A binder for this site on the DUF3558 domain-containing protein from Nonomuraea has to cover mixed chemistry. The target's strands and loops set nonpolar side chains and glycines among hydroxyls, arginines and an aspartate. Burying the nonpolar groups is generally favorable, but each polar group that loses its water needs a new partner.

Target sequence: MAAAIGMSACAGKAPEKVDTSPLSTAYAPPFICNYVPKAAVEQMTGVRDPLATGSLNPAVKDRPAIGACSIFQNSGDKPSILRITLDTAGSPGQINEQLQDGSKPLPPIVPDGVGYYVKDTNMETRVGSVLVRGKERLGIELVRGVKGRDNEADVVALMKLIAPKLIVGTGTPPPETKD

Starting minibinder, 75 residues long: MSKFYELTLLNEKGEKEKFYSLPDNEVDGKKLFVGLSEDYSKAYEITIDKDKVIMRNLSTGKISNAKLLEEIEIN

Structure prediction before any mutation:
Amino acid sequence: MAAAIGMSACAGKAPEKVDTSPLSTAYAPPFICNYVPKAAVEQMTGVRDPLATGSLNPAVKDRPAIGACSIFQNSGDKPSILRITLDTAGSPGQINEQLQDGSKPLPPIVPDGVGYYVKDTNMETRVGSVLVRGKERLGIELVRGVKGRDNEADVVALMKLIAPKLIVGTGTPPPETKD
Amino acid sequence: MSKFYELTLLNEKGEKEKFYSLPDNEVDGKKLFVGLSEDYSKAYEITIDKDKVIMRNLSTGKISNAKLLEEIEIN
Repeated sequence: MAAAIGMSACAGKAPEKVDTSPLSTAYAPPFICNYVPKAAVEQMTGVRDPLATGSLNPAVKDRPAIGACSIFQNSGDKPSILRITLDTAGSPGQINEQLQDGSKPLPPIVPDGVGYYVKDTNMETRVGSVLVRGKERLGIELVRGVKGRDNEADVVALMKLIAPKLIVGTGTPPPETKD
Repeated sequence: MSKFYELTLLNEKGEKEKFYSLPDNEVDGKKLFVGLSEDYSKAYEITIDKDKVIMRNLSTGKISNAKLLEEIEIN
């Protein structure tokens, strides 16, 4: 019967403390949605082996930047914990408007990039961030972070990890080719 | 080669709108993805839960309801 109350309430063997170390800067496999280090997701969300769907697709000669990466807990109702979007509808003006409304500026991450991050006032641990270079826009929404971590720092760090791989807009579009 | 989908949605004003997107997987009966307008100048986060479709404009944050009328795979 002690095992039933062994919800780690006893014996100094409490559940492991919240990891408050800065998000890892390692860009290494395995990756979620081909671009997001799994270790970073697990650290910033506290979820092991999260479920994920979607793909992130940086611009190439014949296709614009586009994608979504939707990441979920792998238990219960599988709630959303992290969302990443990539699209072509960005503008520096939208960033400036958010900064005027009190959002914090992102540090320099990619050349000519501008962006913001903002912590939700109503939802604990929820942080959003958007980075724009030209029309290319990368969004990160930490839907549910870890209480006790610096969730804003986590989101900024994740942006630093993935934006150089995803915000790549280059060159003249080539003629469309058949496969 | 990546597959694209053309989605035709009925917006709250009763107007048909077309979006391009990449294939996604369903998780727990829900799909969540980015749709680009035909000229790529507008982007929406689109959530589909059975018959319910919610669109969030990624530029303005505004949320609206829609109805999925058609989904066609494009090569």

None of these binders has been made or assayed, so all structures and outcomes are computed. Each mutant is built on the best design so far, called the template, and compared with it.

The first mutant, L32W/A43E, replaces binder Leu32, which rests against target Arg83, and Ala43, which lies against target Asp87. It is predicted to reduce affinity sharply. No reliable bound arrangement emerges, so there are no new contacts to read. Glutamate may repel Asp87, or tryptophan may be too bulky, but the two effects cannot be separated.

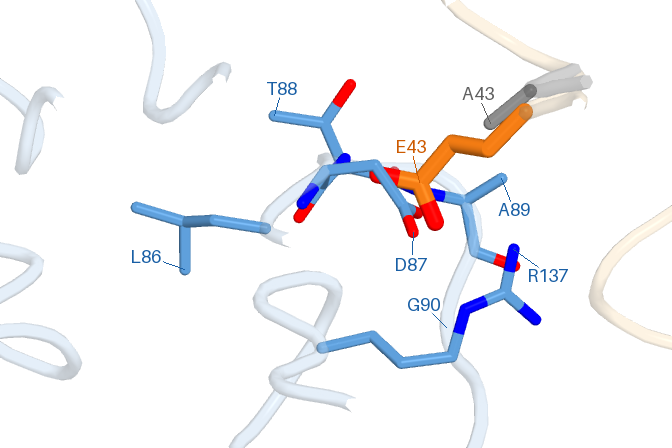
A43E overlaid on the template's pose, with the old side chain gray, the new one orange, and target residues including Asp87 and Arg137 blue. Here and below, any dashes link polar atoms that lie close in one sampled model; the discussion ignores those that don't recur across predictions.

F4Y/L32V adds a hydroxyl to binder Phe4, which leans on target Arg63, and shortens Leu32 beside target Arg83. The predicted verdict is strongly destabilizing for binding. The binder cannot be placed with confidence and the cause is unclear, a reminder that conservative swaps are not always harmless.

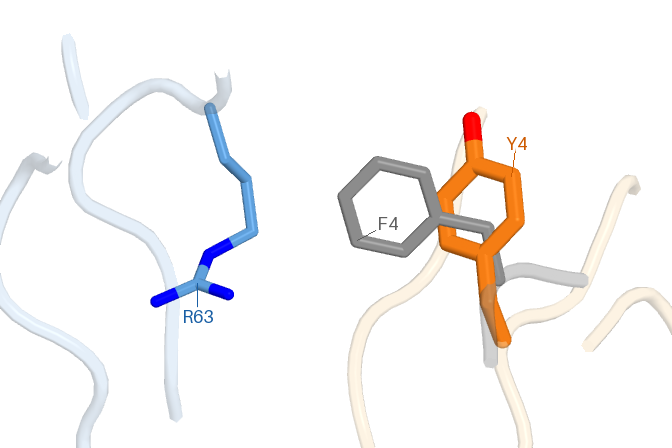
F4Y overlaid on the template's pose beside target Arg63.

In N25E/L32M/Y40E, the outgoing Asn25 grazes target Thr53, Leu32 meets target Arg83, and Tyr40 covers target Pro64 while making a backbone hydrogen bond with target Thr88. Bearing these swaps, the binder is expected to bind far less strongly. Its position becomes uncertain. Trading an aromatic ring for a charge beside proline is one plausible cost.

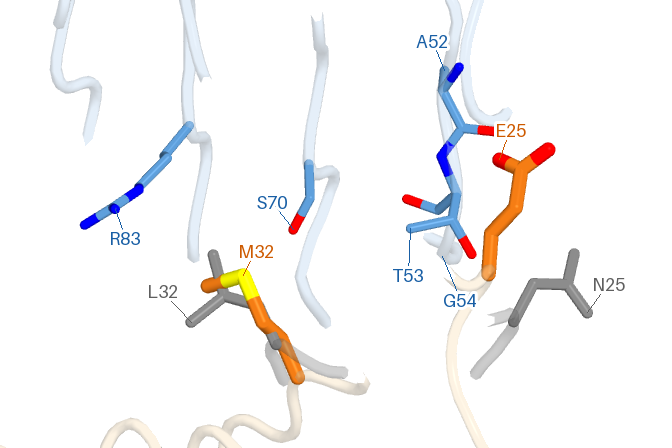
N25E and L32M overlaid on the template's pose near target Thr53, Ser70 and Arg83.

L32Y/A43G/E45R alters the leucine against target Arg83, the alanine against target Asp87, and binder Glu45, which forms a salt bridge with Arg83. Swapping these in is predicted to leave a much weaker binder, with no well-defined complex. Charge reversal is a reasonable suspect, since it would replace attraction with repulsion where binder Arg56 already sits close to Arg83. The other swaps may contribute too.

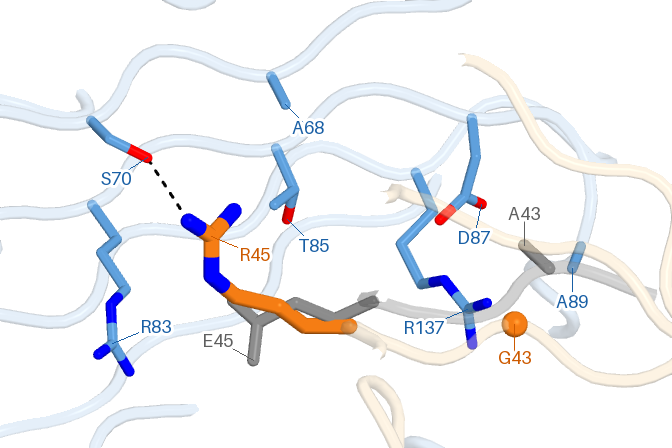
E45R and A43G with target Arg83, Thr85 and Asp87.

F4K/N25E/S59D changes Phe4 at target Arg63, Asn25 at the edge of target Thr53, and the loop residue Ser59, which hydrogen-bonds to target Arg137 and the backbone of target Ala89. Following these swaps, the modelled complex shows severely impaired binding and no dependable geometry. Lysine could repel Arg63, while aspartate, though opposite in charge to Arg137, cannot donate a hydrogen bond as serine's hydroxyl can.

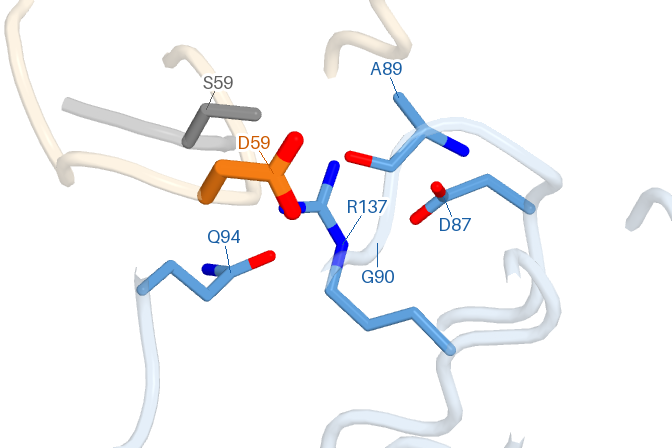
S59D overlaid on the template's pose near target Asp87, Ala89 and Arg137.

N25L/L36Y replaces Asn25, in light contact with target Thr53, and Leu36, which reaches from the binder's third strand to target Ile66 and Asp87. Compared with the template, the pair is predicted to reduce affinity greatly. No trustworthy pose is found. Tyrosine may not fit the space that leucine fills, although this mutant does not isolate it.

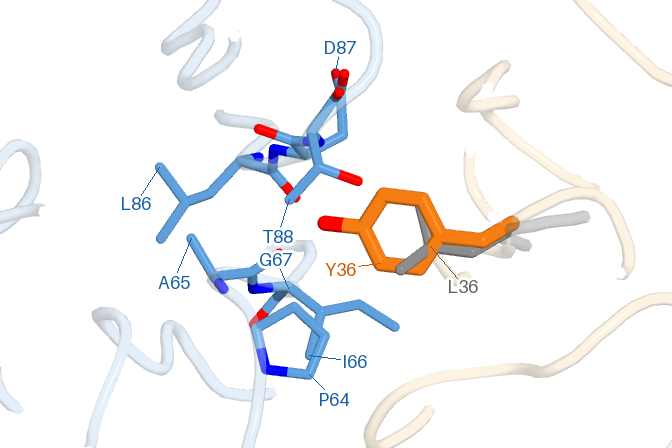
L36Y overlaid on the template's pose near target Pro64, Ile66 and Asp87.

Y40M changes only the binder loop tyrosine that contacts target Pro64 and Thr88. The computed verdict is heavily destabilizing for binding, and the binder no longer settles in a clear position. Here the loss belongs to one swap. Aromatic faces stack well on proline, and flexible methionine probably cannot offer the same flat support.

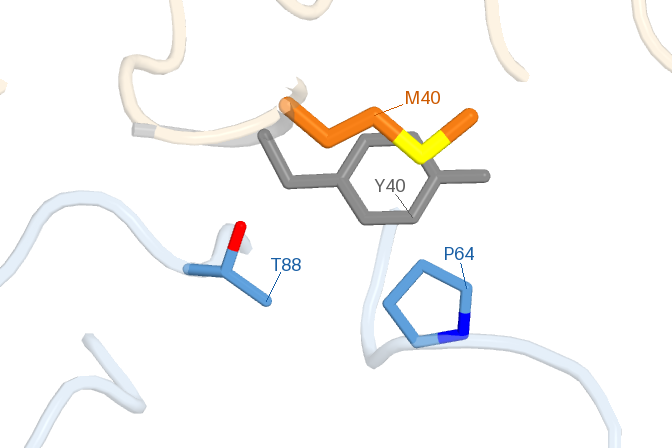
Y40M overlaid on the template's pose with target Pro64 and Thr88.

L32H changes only the third-strand leucine lying against target Arg83. With this swap, the binder is predicted to bind more strongly, and the mutant becomes the template. His32 keeps the Arg83 contact, also touches target Ala68 and Ser70, and hydrogen-bonds to Ser70. A compact polar ring seems to suit this partly polar patch. Elsewhere, binder Asp24, Asp28 and Leu36 gain contacts with target Gly54, Lys78 and Pro64, respectively, while Tyr40 loses its backbone bond with target Thr88. The earlier swaps at position 32 all had companions, so they never established that leucine was needed.

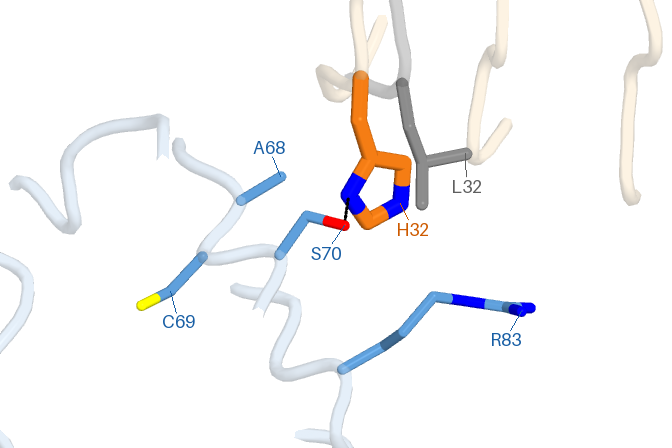
L32H with target Ala68, Ser70 and Arg83.

S2A/S21A/N25H comes next. In the current template, Ser2 brushes target Arg63, Ser21 brushes target Ile66, and Asn25 has a backbone hydrogen bond with target Thr53. These swaps are expected to give a stronger binder, and all are carried forward. His25 lies against target Thr53 and Phe72, whereas Ala2 only skims target Ser55 and Asn57, and Ala21 skims Ile66.

The pose also shifts. Binder Phe4 gains target Asn57, and binder Tyr20 gains target Arg63 and Pro64, while binder Leu22, Asp24 and Val27 give up packing against Asn57, Gly54 and Thr53, respectively. The histidine ring meeting Phe72 is an appealing explanation, but it cannot be disentangled from the alanines or the shift.

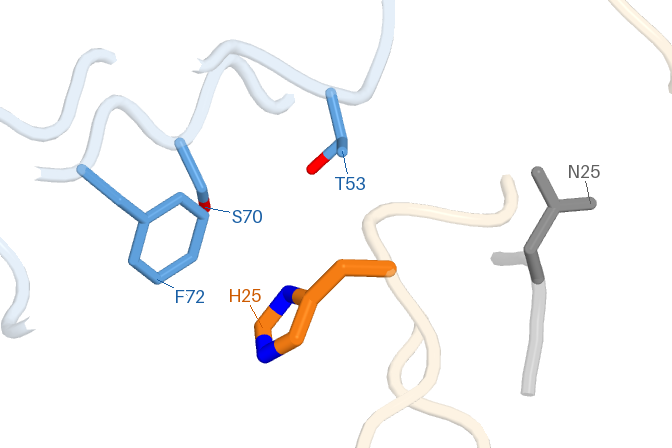
N25H with target Thr53, Ser70 and Phe72, the previous binder overlaid on the new pose.

E6D/D24Y alters Glu6, which has no lasting target contact, and Asp24 on the second strand. Asp24 makes backbone hydrogen bonds with target Thr53 and Gly54, touches target Ala68 and hydrogen-bonds to target Ser70. Following the swaps, the complex shows greatly improved predicted binding, and both enter the template.

Asp6 stays off the interface, and Tyr24 keeps the old contacts except the Ser70 bond. Binder His25 trades packing against Thr53 for a hydrogen bond, Val34 gains target Gly67, and Tyr20 loses target Arg63. Position 24 is the likelier source, though it is not isolated. The contacts alone hardly explain so large a gain; avoiding the cost of burying a carboxylate might.

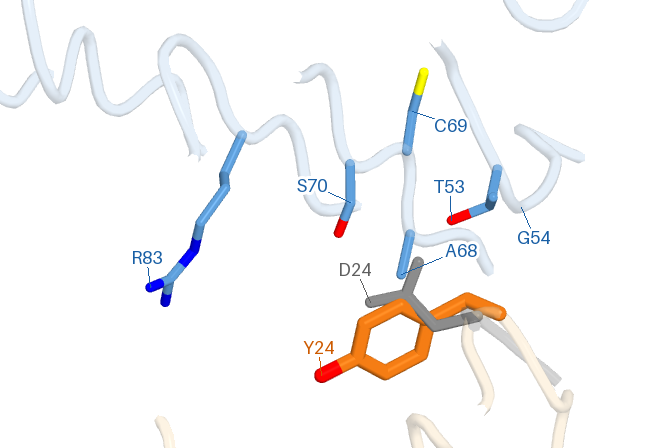
D24Y with target Thr53, Gly54, Ala68 and Ser70.

A2T enlarges a binder loop residue that only skims target Ser55 and Asn57. It is predicted to leave affinity about the same, so the template stays. Thr2 makes the same glancing contacts, probably too peripheral for its hydroxyl to matter.

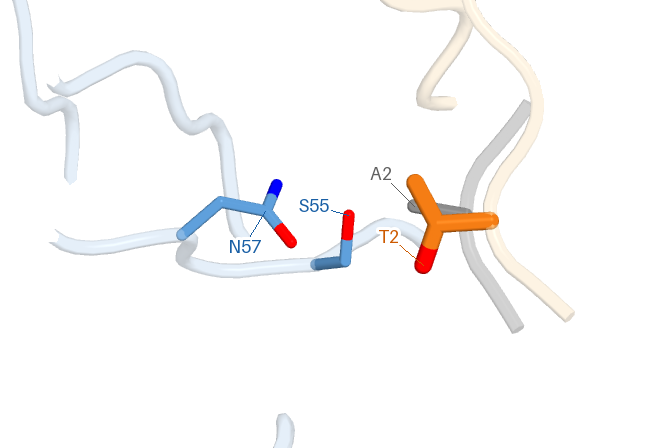
A2T with target Ser55 and Asn57.

F4I/L36E/K42R replaces Phe4, now against target Asn57 and Ile66; Leu36, nestled among target Pro64, Ile66 and Asp87; and Lys42, which just reaches target Ala89. The predicted verdict is strongly destabilizing for binding, with no convincing placement on the target. Glutamate at position 36 would bring a charge among nonpolar groups and beside an aspartate, though losing the Phe4 ring may also matter.

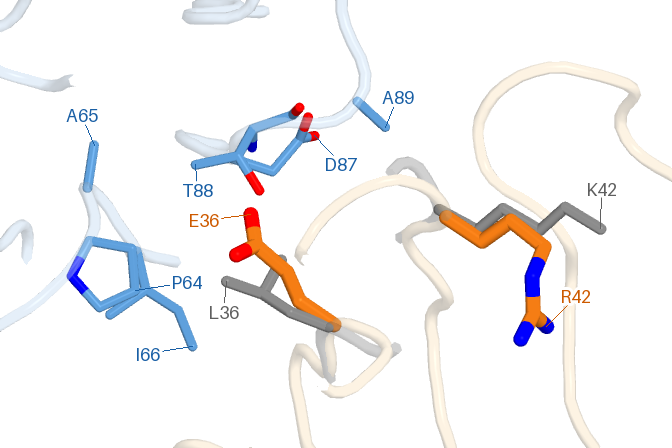
L36E and K42R overlaid on the template's pose near target Ile66, Asp87 and Ala89.

F4V/L36D/Y40F changes the same Phe4 and Leu36, along with Tyr40, which in this template touches target Pro64 and Pro173 and again has its backbone bond with target Thr88. Bearing these swaps, the binder is expected to bind much less strongly. Its contacts cannot be assigned reliably. Repulsion from target Asp87 is again plausible, and this combination cannot tell us whether the tyrosine hydroxyl matters.

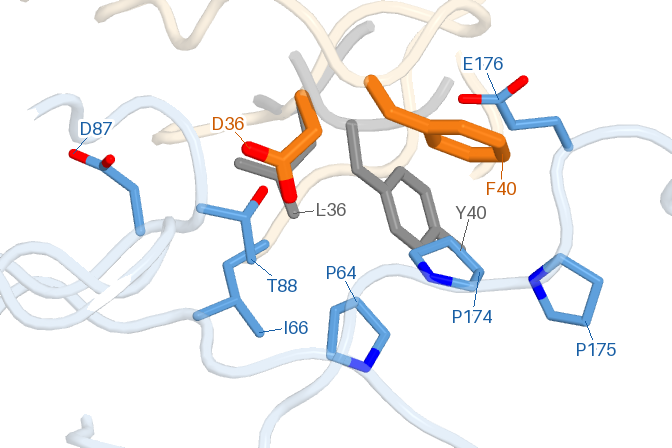
Y40F and L36D overlaid on the template's pose near target Pro64, Ile66, Asp87 and Thr88.

Y20D/Y24W exchanges two second-strand tyrosines. Tyr20 covers target Pro64 and Ile66, and Tyr24 sits along target Thr53, Gly54 and Ala68. The swaps are predicted to leave a weaker binder, and neither is kept. Asp20 retains only a faint contact with Ile66. Trp24 preserves the tyrosine's contacts, reaches target Thr85 and hydrogen-bonds to target Ser70, but binder His25 loses its Thr53 bond and its contact with target Phe72. Uncovering the nonpolar patch and disturbing His25 probably outweigh anything tryptophan adds.

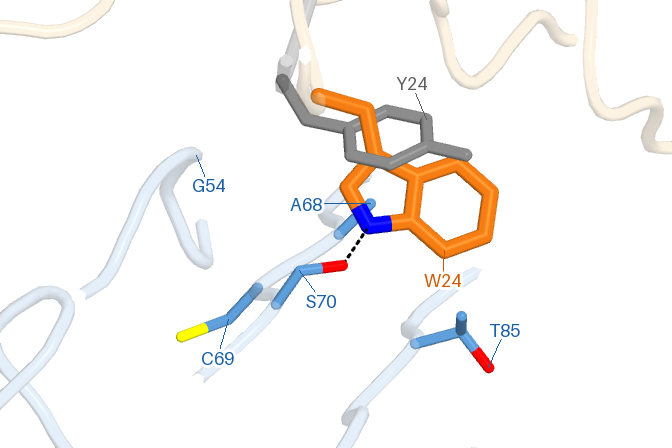
Y24W with target Gly54, Ala68, Ser70 and Thr85.

L36H alone replaces the leucine among target Pro64, Ile66 and Asp87. Following this swap, the computed complex shows badly impaired binding. His36 keeps Ile66 and Asp87 and gains packing and a hydrogen bond with target Thr88, but it loses Pro64. Binder Tyr20 also leaves Pro64, and binder Tyr40 and His25 lose their hydrogen bonds with Thr88 and Thr53. The same exchange that helps at position 32 seems here to disrupt a nonpolar cluster, at a cost that the new bond does not repay.

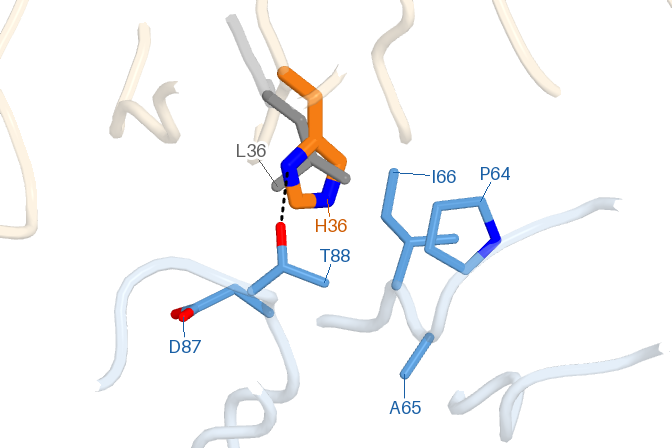
L36H with target Pro64, Ile66, Asp87 and Thr88.

H25E/V34I alters His25, which bonds to target Thr53 and touches target Phe72, and Val34, which lies over target Ile66, Gly67 and Ala68. The pair is predicted to roughly preserve affinity, and the template is unchanged. Glu25 still touches Phe72 and bonds to target Ser70 instead, while Ile34 covers the same residues as valine. Each swap may be an even trade, or their effects may cancel.

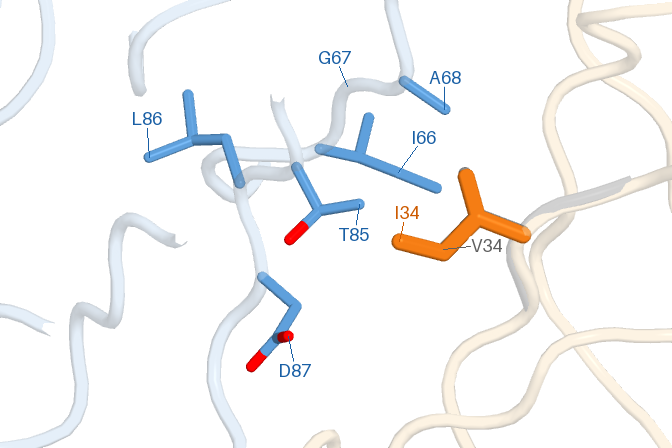
V34I with target Ile66, Gly67 and Ala68.

The best design overall carries S2A/E6D/S21A/D24Y/N25H/L32H. Its interface is modelled with confidence, and it is predicted to bind far better than the starting minibinder.

Final sequence: MAKFYDLTLLNEKGEKEKFYALPYHEVDGKKHFVGLSEDYSKAYEITIDKDKVIMRNLSTGKISNAKLLEEIEIN

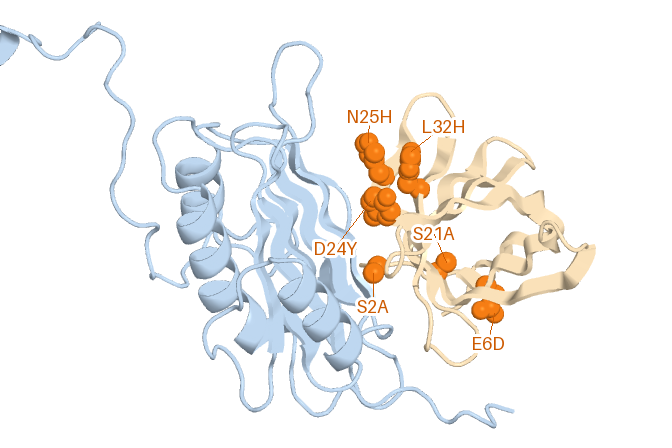
The final complex, with the target pale blue, the binder pale orange, and side chains that differ from the start as orange spheres.

The predictions favor a binder that covers target Pro64, Ile66 and Gly67 with aromatic and aliphatic side chains, here Phe4, Tyr20, Leu22, Val34, Leu36 and Tyr40. Single swaps make the clearest case for leucine at 36 and tyrosine at 40. Along target Thr53, Gly54, Ala68, Ser70 and Phe72, they favor residues that combine packing with hydrogen bonding: tyrosine at 24 with its backbone bonds intact, histidine at 25 (where glutamate may also serve), and histidine at 32, although the contacts it first makes are not prominent in the final interface. The favored design also keeps Glu45 paired with target Arg83, Ser59 bonded to target Arg137, and small Ala43 against target Asp87.

Avoid histidine at 36 and methionine at 40. On the less certain evidence of combined swaps, also avoid acidic residues at 20, 36 and 43, arginine at 45, and replacements for Phe4. A new hydrogen bond is not predicted to pay when it comes at the expense of packing around target Pro64.